How can a small protein grip a surface where hydrophobic patches lie among charged side chains? Covering the patches releases water, but covering a charge without giving it a partner is costly. The largely helical site on FliT, a flagellar protein from Liquorilactobacillus vini, poses this problem for a 68-residue minibinder with two helices joined by a long loop.

Target: MKNRTQELTGILQLLNDWDKTVEDADRIFKTIKEKLANKELLKRLTANEKTIVAQIASVYQRIIAELKLQRMSVKRQLLELTYSRDKMHTYLNQQQRRYPLINLNY

Starting binder: SDDLLDELKKAAQELVKDDDPDFDFSNIDEEDDDEIKYIFEESVKIMLNFLKNIKEMRSIKKILKKKQ

Here is the predicted structure of the unmutated complex.
């Protein structure tokens, strides 16, 4: 590690340049995982570097929110391909009852 | 064969049962360097597992759609 601030800024740039595909996210996060193998990368961060990490965290949350939408779309298509209409209704009802109701009638 | 199709349908059914991650990277205690390191490393593991789930679902979808 020669310049920790440059490494962290590079991670932020990778995340900002995400092309919204699963394949690119996989490439980006594998690259980040390799960079995190350097145990000194996140040790004794300066205030400026902590600001960069906060920006990384913010972009991460946006990426995972977008990917959750993409997963939901694929999930619906898979349910249609693998379940009959009647079984799909049963499956969706079971998901709603996954937690036993503590019925607070008000 | 019909056996392969059945196994792929079972795999898809198991994949759709997985919950979305409920991990919040943005609520780090900025004064705790060890927590920053742990949360950052954990967030990357969570993302990679989530991406694997999405990729597997899409791969199975392509096969099942082609068989229709």

Every structure and binding outcome here is predicted, and nothing has been measured. Each trial modifies the best design so far and is compared with it. Substituted residues always belong to the binder, and the residues they contact belong to the target.

## Trial 1: positions 44 and 47

On the binder's second helix, Val44 packs against the target's Phe29, Lys33 and Leu36, and Met47 against Phe29, Tyr60, Ile63, Ile64 and Leu67. What happens with histidine in place of Val44 and serine in place of Met47?

Result: Computed binding goes down. His44 adds a hydrogen bond to Tyr60, but Ser47 reaches only Phe29 and Tyr60. A short, polar side chain probably leaves this hydrophobic patch underfilled.

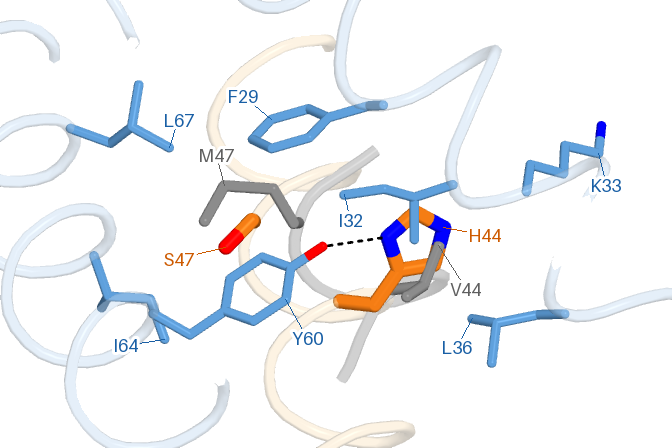
Histidine in place of Val44 and serine in place of Met47, with old side chains gray, new ones orange and target residues, including Phe29 and Tyr60, blue. In every panel, a dashed line is a polar contact in that particular model; a bond that most other predictions lack is treated as absent in the text.

## Trial 2: positions 17, 47 and 50

Lys17, on the first helix, has no steady contact, while Met47's neighbor Phe50 touches the target's Ile64, Leu67, Lys68 and Arg71. How do tyrosine in place of Lys17, leucine in place of Met47 and valine in place of Phe50 fare?

Result: The design underperforms in silico. Tyr17 finds Tyr91, but Leu47 loses Tyr60 and Ile63, and Val50 loses Ile64 and Lys68. Both replacements are hydrophobic, so reach and shape seem to matter too.

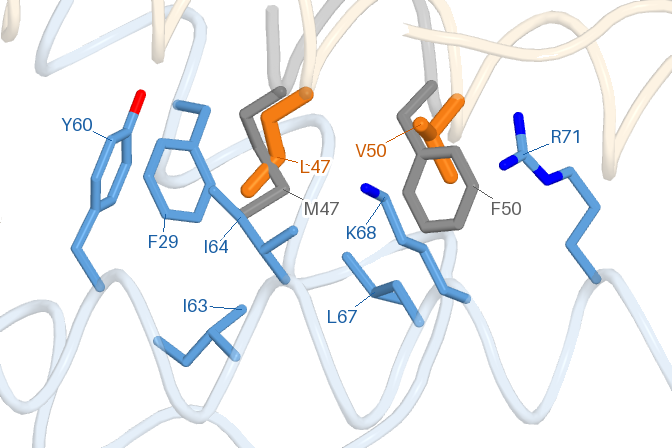
Leucine in place of Met47 and valine in place of Phe50, near the target's Tyr60, Ile64 and Leu67.

## Trial 3: positions 16, 26 and 33

Val16 rests on the target's Lys75 and Leu78, Ser26 grazes Ala57 and Gln61, and Asp33 forms a salt bridge with Lys50. What follows from alanine in place of Val16, isoleucine in place of Ser26 and serine in place of Asp33?

Result: Predicted binding is essentially unchanged. Ala16 touches Lys75 and Leu79, Ile26 finds no steady partner, and Ser33 hydrogen-bonds to Leu45's backbone. The salt bridge appears replaceable.

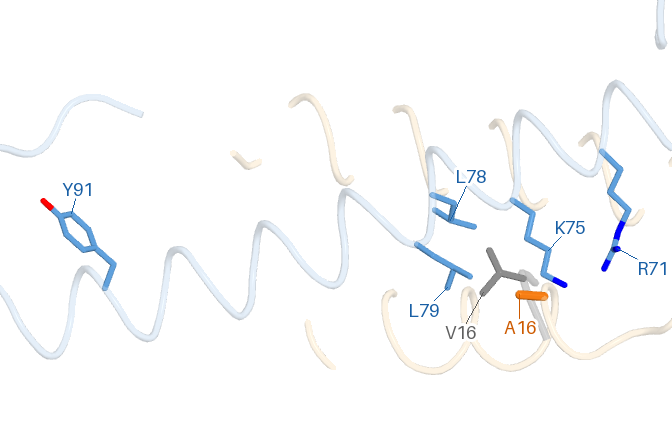
Alanine in place of Val16, beside the target's Lys75, Leu78 and Leu79.

## Trial 4: positions 13, 19 and 20

Gln13 touches the target's Tyr83. In the loop, Asp19 has no steady partner, while Asp20 touches Lys68 and pairs with Arg71. What do lysine in place of Gln13, phenylalanine in place of Asp19 and asparagine in place of Asp20 do?

Result: The predicted effect is negative, and the binder shifts position. Phe19 meets Ile64, but Lys13 and Asn20 make no lasting contact. Removing acids near the positive Arg71 may loosen the loop.

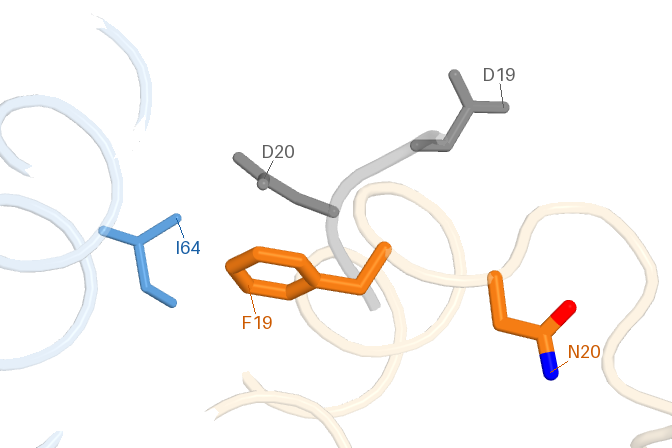
Phenylalanine in place of Asp19 and asparagine in place of Asp20, near the target's Ile64, with the old binder overlaid on the new pose.

## Trial 5: positions 31 and 61

Glu31, in the loop, brushes the target's Lys50. Lys61, on the second helix, hydrogen-bonds to Gln77 and touches Leu78. How does the design respond to lysine in place of Glu31 and arginine in place of Lys61?

Result: It comes out ahead in the prediction, and both substitutions are kept. Lys31 bonds to Lys50 through its backbone, Arg61 adds Val74 to its contacts, and the binder's Ile28 settles against Val53 and Ala54. A better-seated loop could explain the gain, but neither substitution is tested alone.

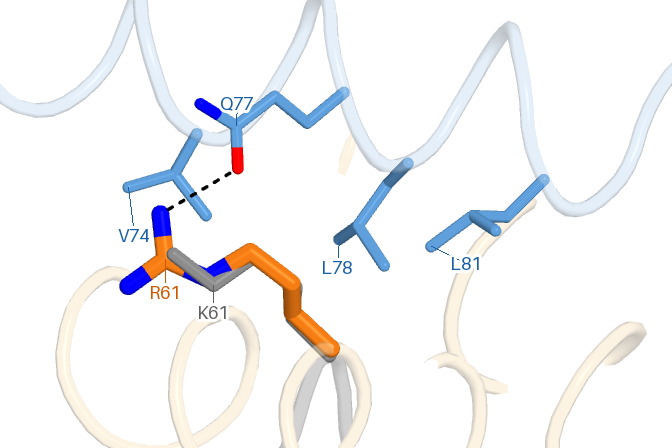
Arginine in place of Lys61, beside the target's Val74, Gln77 and Leu78.

## Trial 6: positions 44 and 60

Val44 now touches the target's Lys33 and Leu36, and Ile60 touches Leu78. What comes of asparagine in place of Val44 and valine in place of Ile60?

Result: Computed binding holds about level. Asn44 hydrogen-bonds to Tyr60 and Phe29's backbone, while Val60 only skims Leu78. Position 44 seems to accept a polar group with partners, which points toward Ser47 as the problem in trial 1.

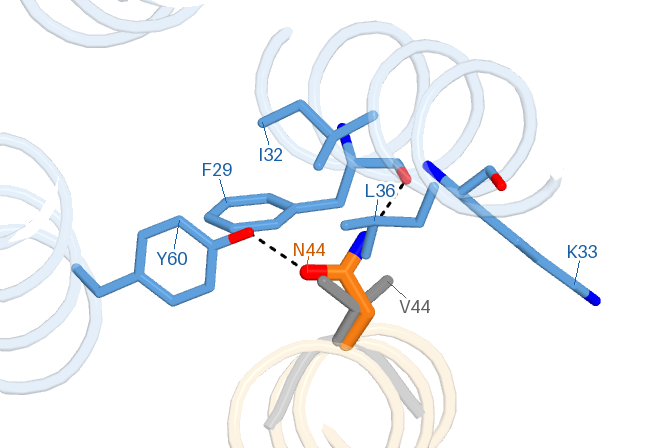
Asparagine in place of Val44, near the target's Phe29, Leu36 and Tyr60.

## Trial 7: positions 9, 23 and 25

Lys9 touches the target's Thr82. In the loop, Phe23 lies against Tyr60 and Ile64, and Phe25 against Ala57, Tyr60 and Gln61. What is the effect of glutamine in place of Lys9, leucine in place of Phe23 and tryptophan in place of Phe25?

Result: Predicted binding is reduced. Gln9 hardly reaches Thr82, Leu23 has no steady contact, and Trp25 retains only Ala57. The two phenylalanines may fit this helix face better than a smaller or bulkier substitute.

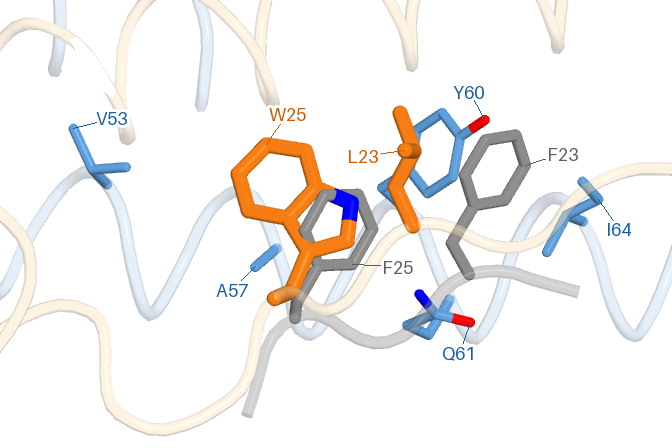
Leucine in place of Phe23 and tryptophan in place of Phe25, near the target's Ala57, Tyr60 and Ile64.

## Trial 8: positions 40 and 58

On the second helix, Phe40 contacts the target's Val53, Ile56 and Ala57, while Arg58 hydrogen-bonds to Gln70 and touches Val74. What changes with tryptophan in place of Phe40 and asparagine in place of Arg58?

Result: The two designs perform about equally in silico. Trp40 keeps Ile56 and reaches Leu8, Ile11, Ile32, Leu36 and Leu42, while Asn58 keeps only Val74. The pocket apparently has room for a larger ring, though the pair brings no net gain.

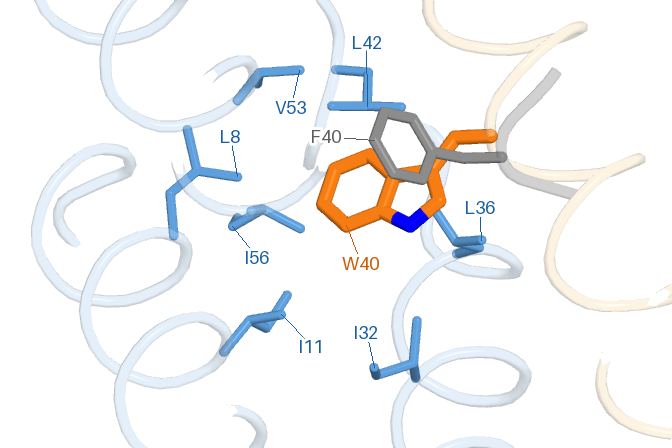
Tryptophan in place of Phe40, among the target's Leu8, Ile11, Ile32, Leu36 and Ile56.

## Trial 9: positions 18, 33 and 61

Asp18's backbone bonds to the target's Arg71, Asp33 bonds to the backbone of Arg44 and Leu45, and Arg61 touches Val74, Gln77 and Leu78. What about tyrosine in place of Asp18, glutamate in place of Asp33 and alanine in place of Arg61?

Result: The predicted effect is neutral. Tyr18 preserves the backbone bond, Glu33 still bonds to Leu45, and Ala61 touches only Leu78. Position 61 seems to need neither a charge nor its bond to Gln77.

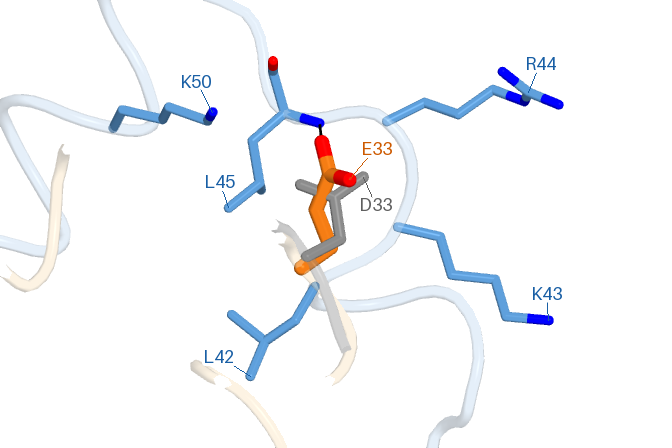
Glutamate in place of Asp33, beside the target's Leu42, Lys43 and Leu45.

## Trial 10: positions 19 and 58

Asp19 lacks a steady partner, and Arg58 contacts the target's Gln70 and Val74. How do glutamate in place of Asp19 and leucine in place of Arg58 compare?

Result: Predicted binding stays about the same. Glu19 is also unpaired, and Leu58 packs on Val22 and Val74. As in trial 8, the hydrogen bond to Gln70 looks dispensable.

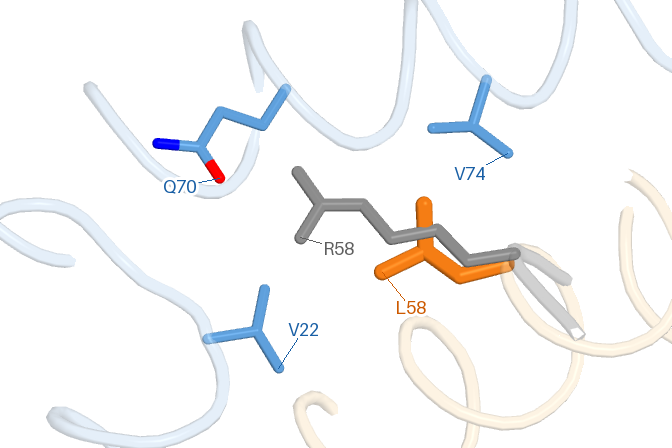
Leucine in place of Arg58, near the target's Val22, Gln70 and Val74.

## Trial 11: positions 37, 41 and 51

Along the second helix, Lys37 touches the target's Leu42, Glu41 grazes Leu36, and Leu51 sits among Val22, Ala25, Asp26 and Leu67. What happens with arginine in place of Lys37, serine in place of Glu41 and lysine in place of Leu51?

Result: The design comes out far behind in the prediction, and the complex cannot be modelled reliably. With no contacts to inspect, the cause is uncertain. Burying a charge in the mostly hydrophobic pocket around position 51 is a plausible one.

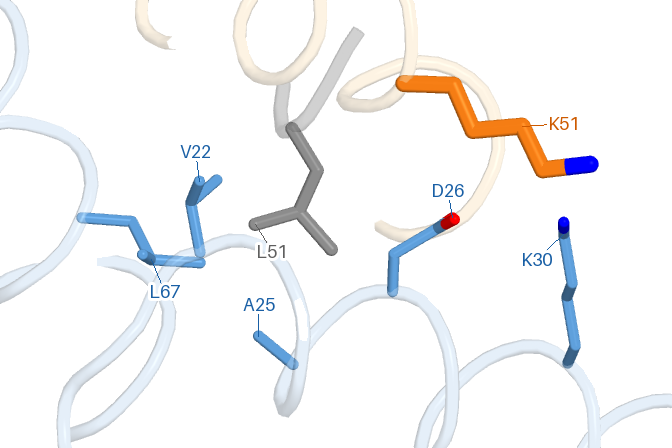
Lysine in place of Leu51, with the target's Val22, Ala25, Asp26 and Leu67.

## Trial 12: positions 18, 21 and 50

Asp18 bonds through its backbone to the target's Arg71, Pro21 contacts Ile64 and Lys68, and Phe50 spans Ile64, Leu67, Lys68 and Arg71. What follows from glutamate in place of Asp18, arginine in place of Pro21 and glutamate in place of Phe50?

Result: Computed binding goes down. Both glutamates form salt bridges with Arg71, but the binder's Asp20 loses its own, Arg21 has no steady contact, and the ring's packing is gone. The new charge pairs apparently cannot make up these losses.

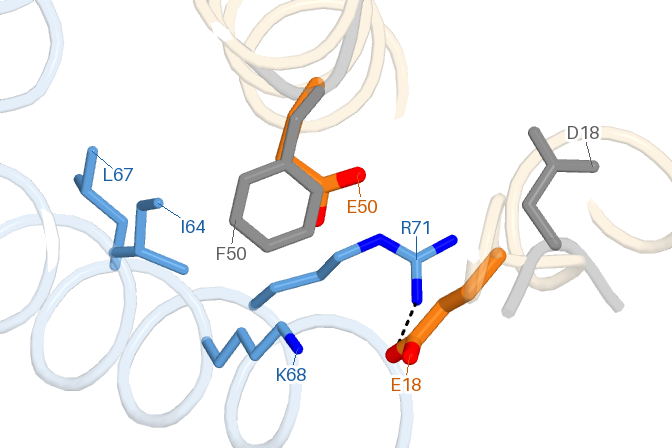
Glutamate in place of both Asp18 and Phe50, near the target's Leu67 and Arg71.

## Trial 13: positions 16, 21 and 51

Val16 touches the target's Lys75, Pro21 contacts Ile64 and Lys68, and Leu51 meets Val22, Ala25, Asp26 and Leu67. What does isoleucine in place of each do?

Result: Predicted binding is little changed. Ile16 adds Leu79, Ile21 preserves proline's contacts, and Ile51 keeps just Ala25 and Asp26. Staying hydrophobic may be what makes these exchanges tolerable.

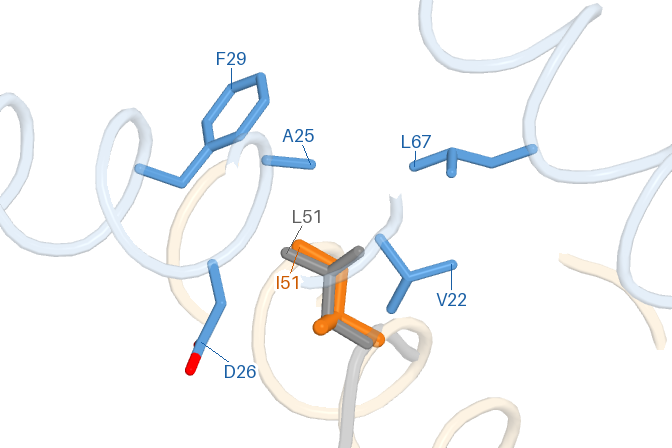
Isoleucine in place of Leu51, near the target's Ala25, Asp26 and Leu67.

## Trial 14: positions 36 and 51

Ile36, early in the second helix, lies against the target's Leu45 and Lys50, and Leu51 occupies the pocket between Val22 and Leu67. How do valine in place of Ile36 and methionine in place of Leu51 fare?

Result: The design draws about level in the prediction. Val36 only brushes Leu42 and Val53, while Met51 keeps leucine's contacts and adds Phe29. This pocket seems to accept several nonpolar shapes.

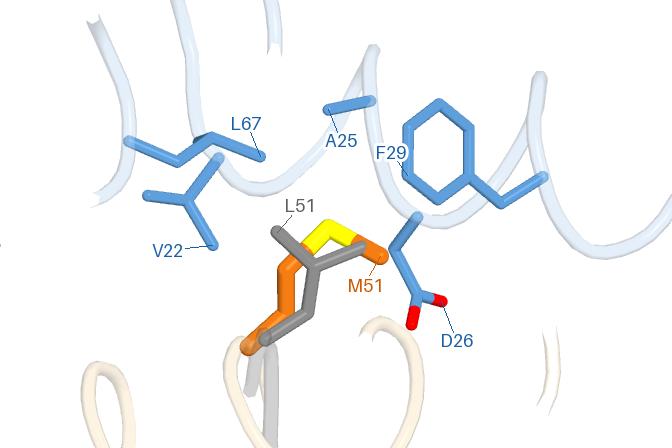
Methionine in place of Leu51, among the target's Val22, Ala25, Phe29 and Leu67.

## Trial 15: positions 16, 54 and 61

Val16 touches the target's Lys75, Ile54 packs on Val22, Leu67 and Arg71, and Arg61 contacts Val74, Gln77 and Leu78. What comes of isoleucine in place of Val16, leucine in place of Ile54 and leucine in place of Arg61?

Result: This design outperforms the best so far in silico, and all three substitutions carry forward. Ile16 adds Leu78 and Leu79, Leu54 trades Leu67 for Val74, and Leu61 rests on Gln77 and Leu78. The binder's Asp18 also gains a salt bridge with Arg71. Better hydrophobic cover around Leu78 may help, although Ile16 brings no gain in trial 13's combination.

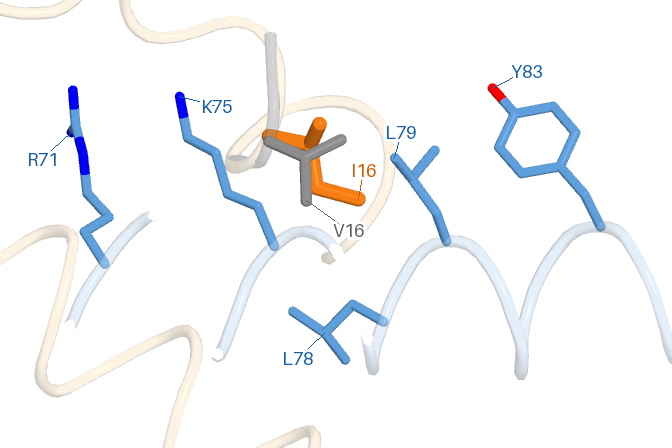
Isoleucine in place of Val16, beside the target's Lys75, Leu78 and Leu79.

## Trial 16: positions 37 and 50

Lys37 touches the target's Leu42, and Phe50 still spans Ile64, Leu67, Lys68 and Arg71. What is the effect of tyrosine in place of each?

Result: The predicted effect is negative. Tyr37 gains Leu36 and Lys39, but Tyr50 loses Ile64 and Lys68, and the binder's Asp18 loses its salt bridge. The added hydroxyl may keep the ring at position 50 from seating as before.

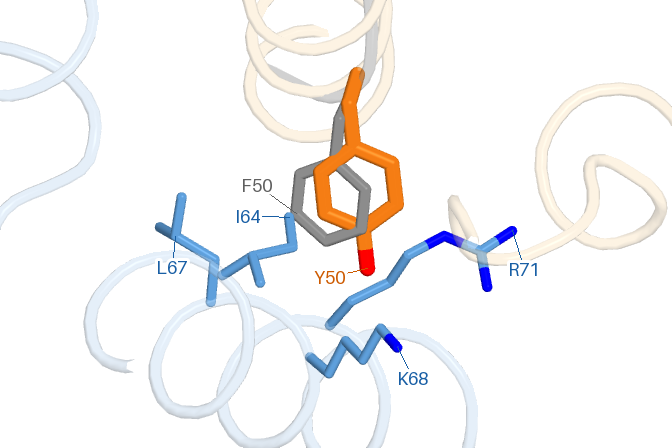
Tyrosine in place of Phe50, near the target's Ile64, Leu67, Lys68 and Arg71.

## Trial 17: positions 21, 29 and 49

In the loop, Pro21 contacts the target's Ile64 and Lys68, and Asp29 touches Lys50 and Ala54. Asn49 has no steady partner. What happens with valine in place of Pro21, lysine in place of Asp29 and aspartate in place of Asn49?

Result: The design underperforms in silico. Val21 only grazes Lys68, Lys29 keeps the same neighbors, and Asp49 remains unpaired. Repulsion between Lys29 and the target's Lys50 may contribute, as may the lost contacts at position 21, which isoleucine preserves in trial 13.

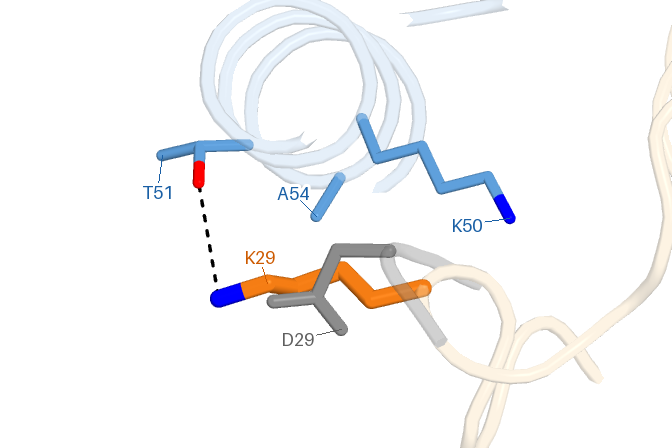
Lysine in place of Asp29, beside the target's Lys50 and Ala54.

## Trial 18: positions 6, 13 and 37

Asp6 has no steady contact, Gln13 touches the target's Tyr83, and Lys37 touches Leu42. What changes with glutamate in place of Asp6, lysine in place of Gln13 and glutamate in place of Lys37?

Result: Computed binding barely moves. Glu6 stays free, Lys13 adds Thr82, and Glu37 forms salt bridges with Lys39 and Lys43. Such exposed pairs may gain little over contact with water.

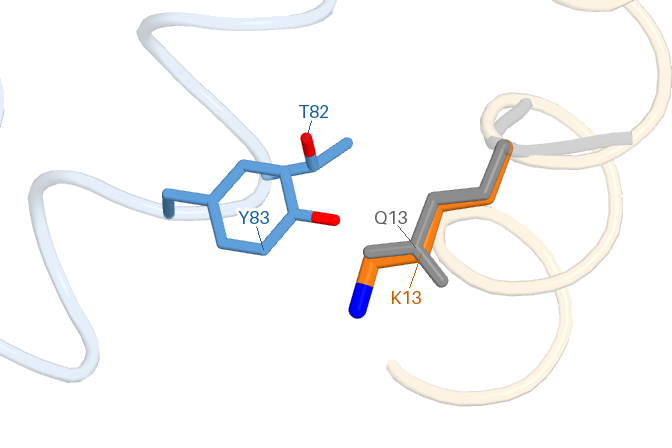
Lysine in place of Gln13, beside the target's Thr82 and Tyr83.

## What the predictions favor

The best design overall comes from trial 15. It carries Ile16, Lys31, Leu54 and Leu61, has a confidently modelled interface, and is predicted to bind better than the starting design.

Final binder: SDDLLDELKKAAQELIKDDDPDFDFSNIDEKDDDEIKYIFEESVKIMLNFLKNLKEMRSILKILKKKQ

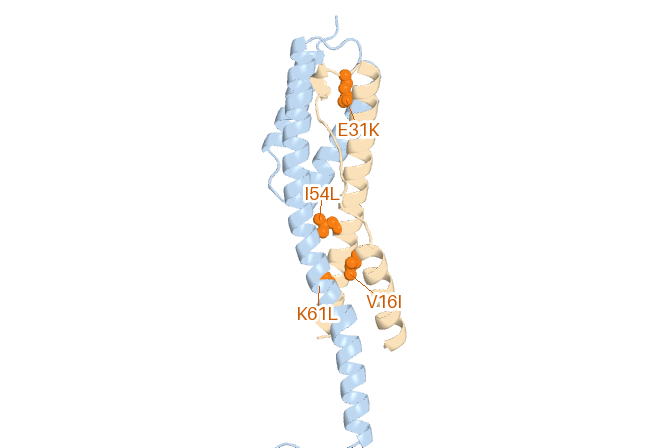
The final complex, with the target pale blue, the binder pale orange and the side chains that differ from the start as orange spheres.

Because substitutions come in groups, lessons about single positions are inferences. The predictions favor a hydrophobic stripe on the binder's second helix: a large aromatic at 40, methionine at 47, phenylalanine at 50, and leucine, isoleucine or methionine at 51. Nonpolar side chains at 16, 54 and 61 together suit the target's surface around Val74 and Leu78. In the loop, the predictions favor keeping Phe23 and Phe25, proline or isoleucine at 21, and Asp20 near the target's Arg71. Positions 33, 44 and 58 are more forgiving.

The changes to avoid, by these predictions, are shortening Met47, replacing Phe50, putting a charge at 51, and stripping acids from the loop where it faces the target's lysines and arginines. Extra salt bridges appear to be a poor exchange for well-fitted hydrophobic packing.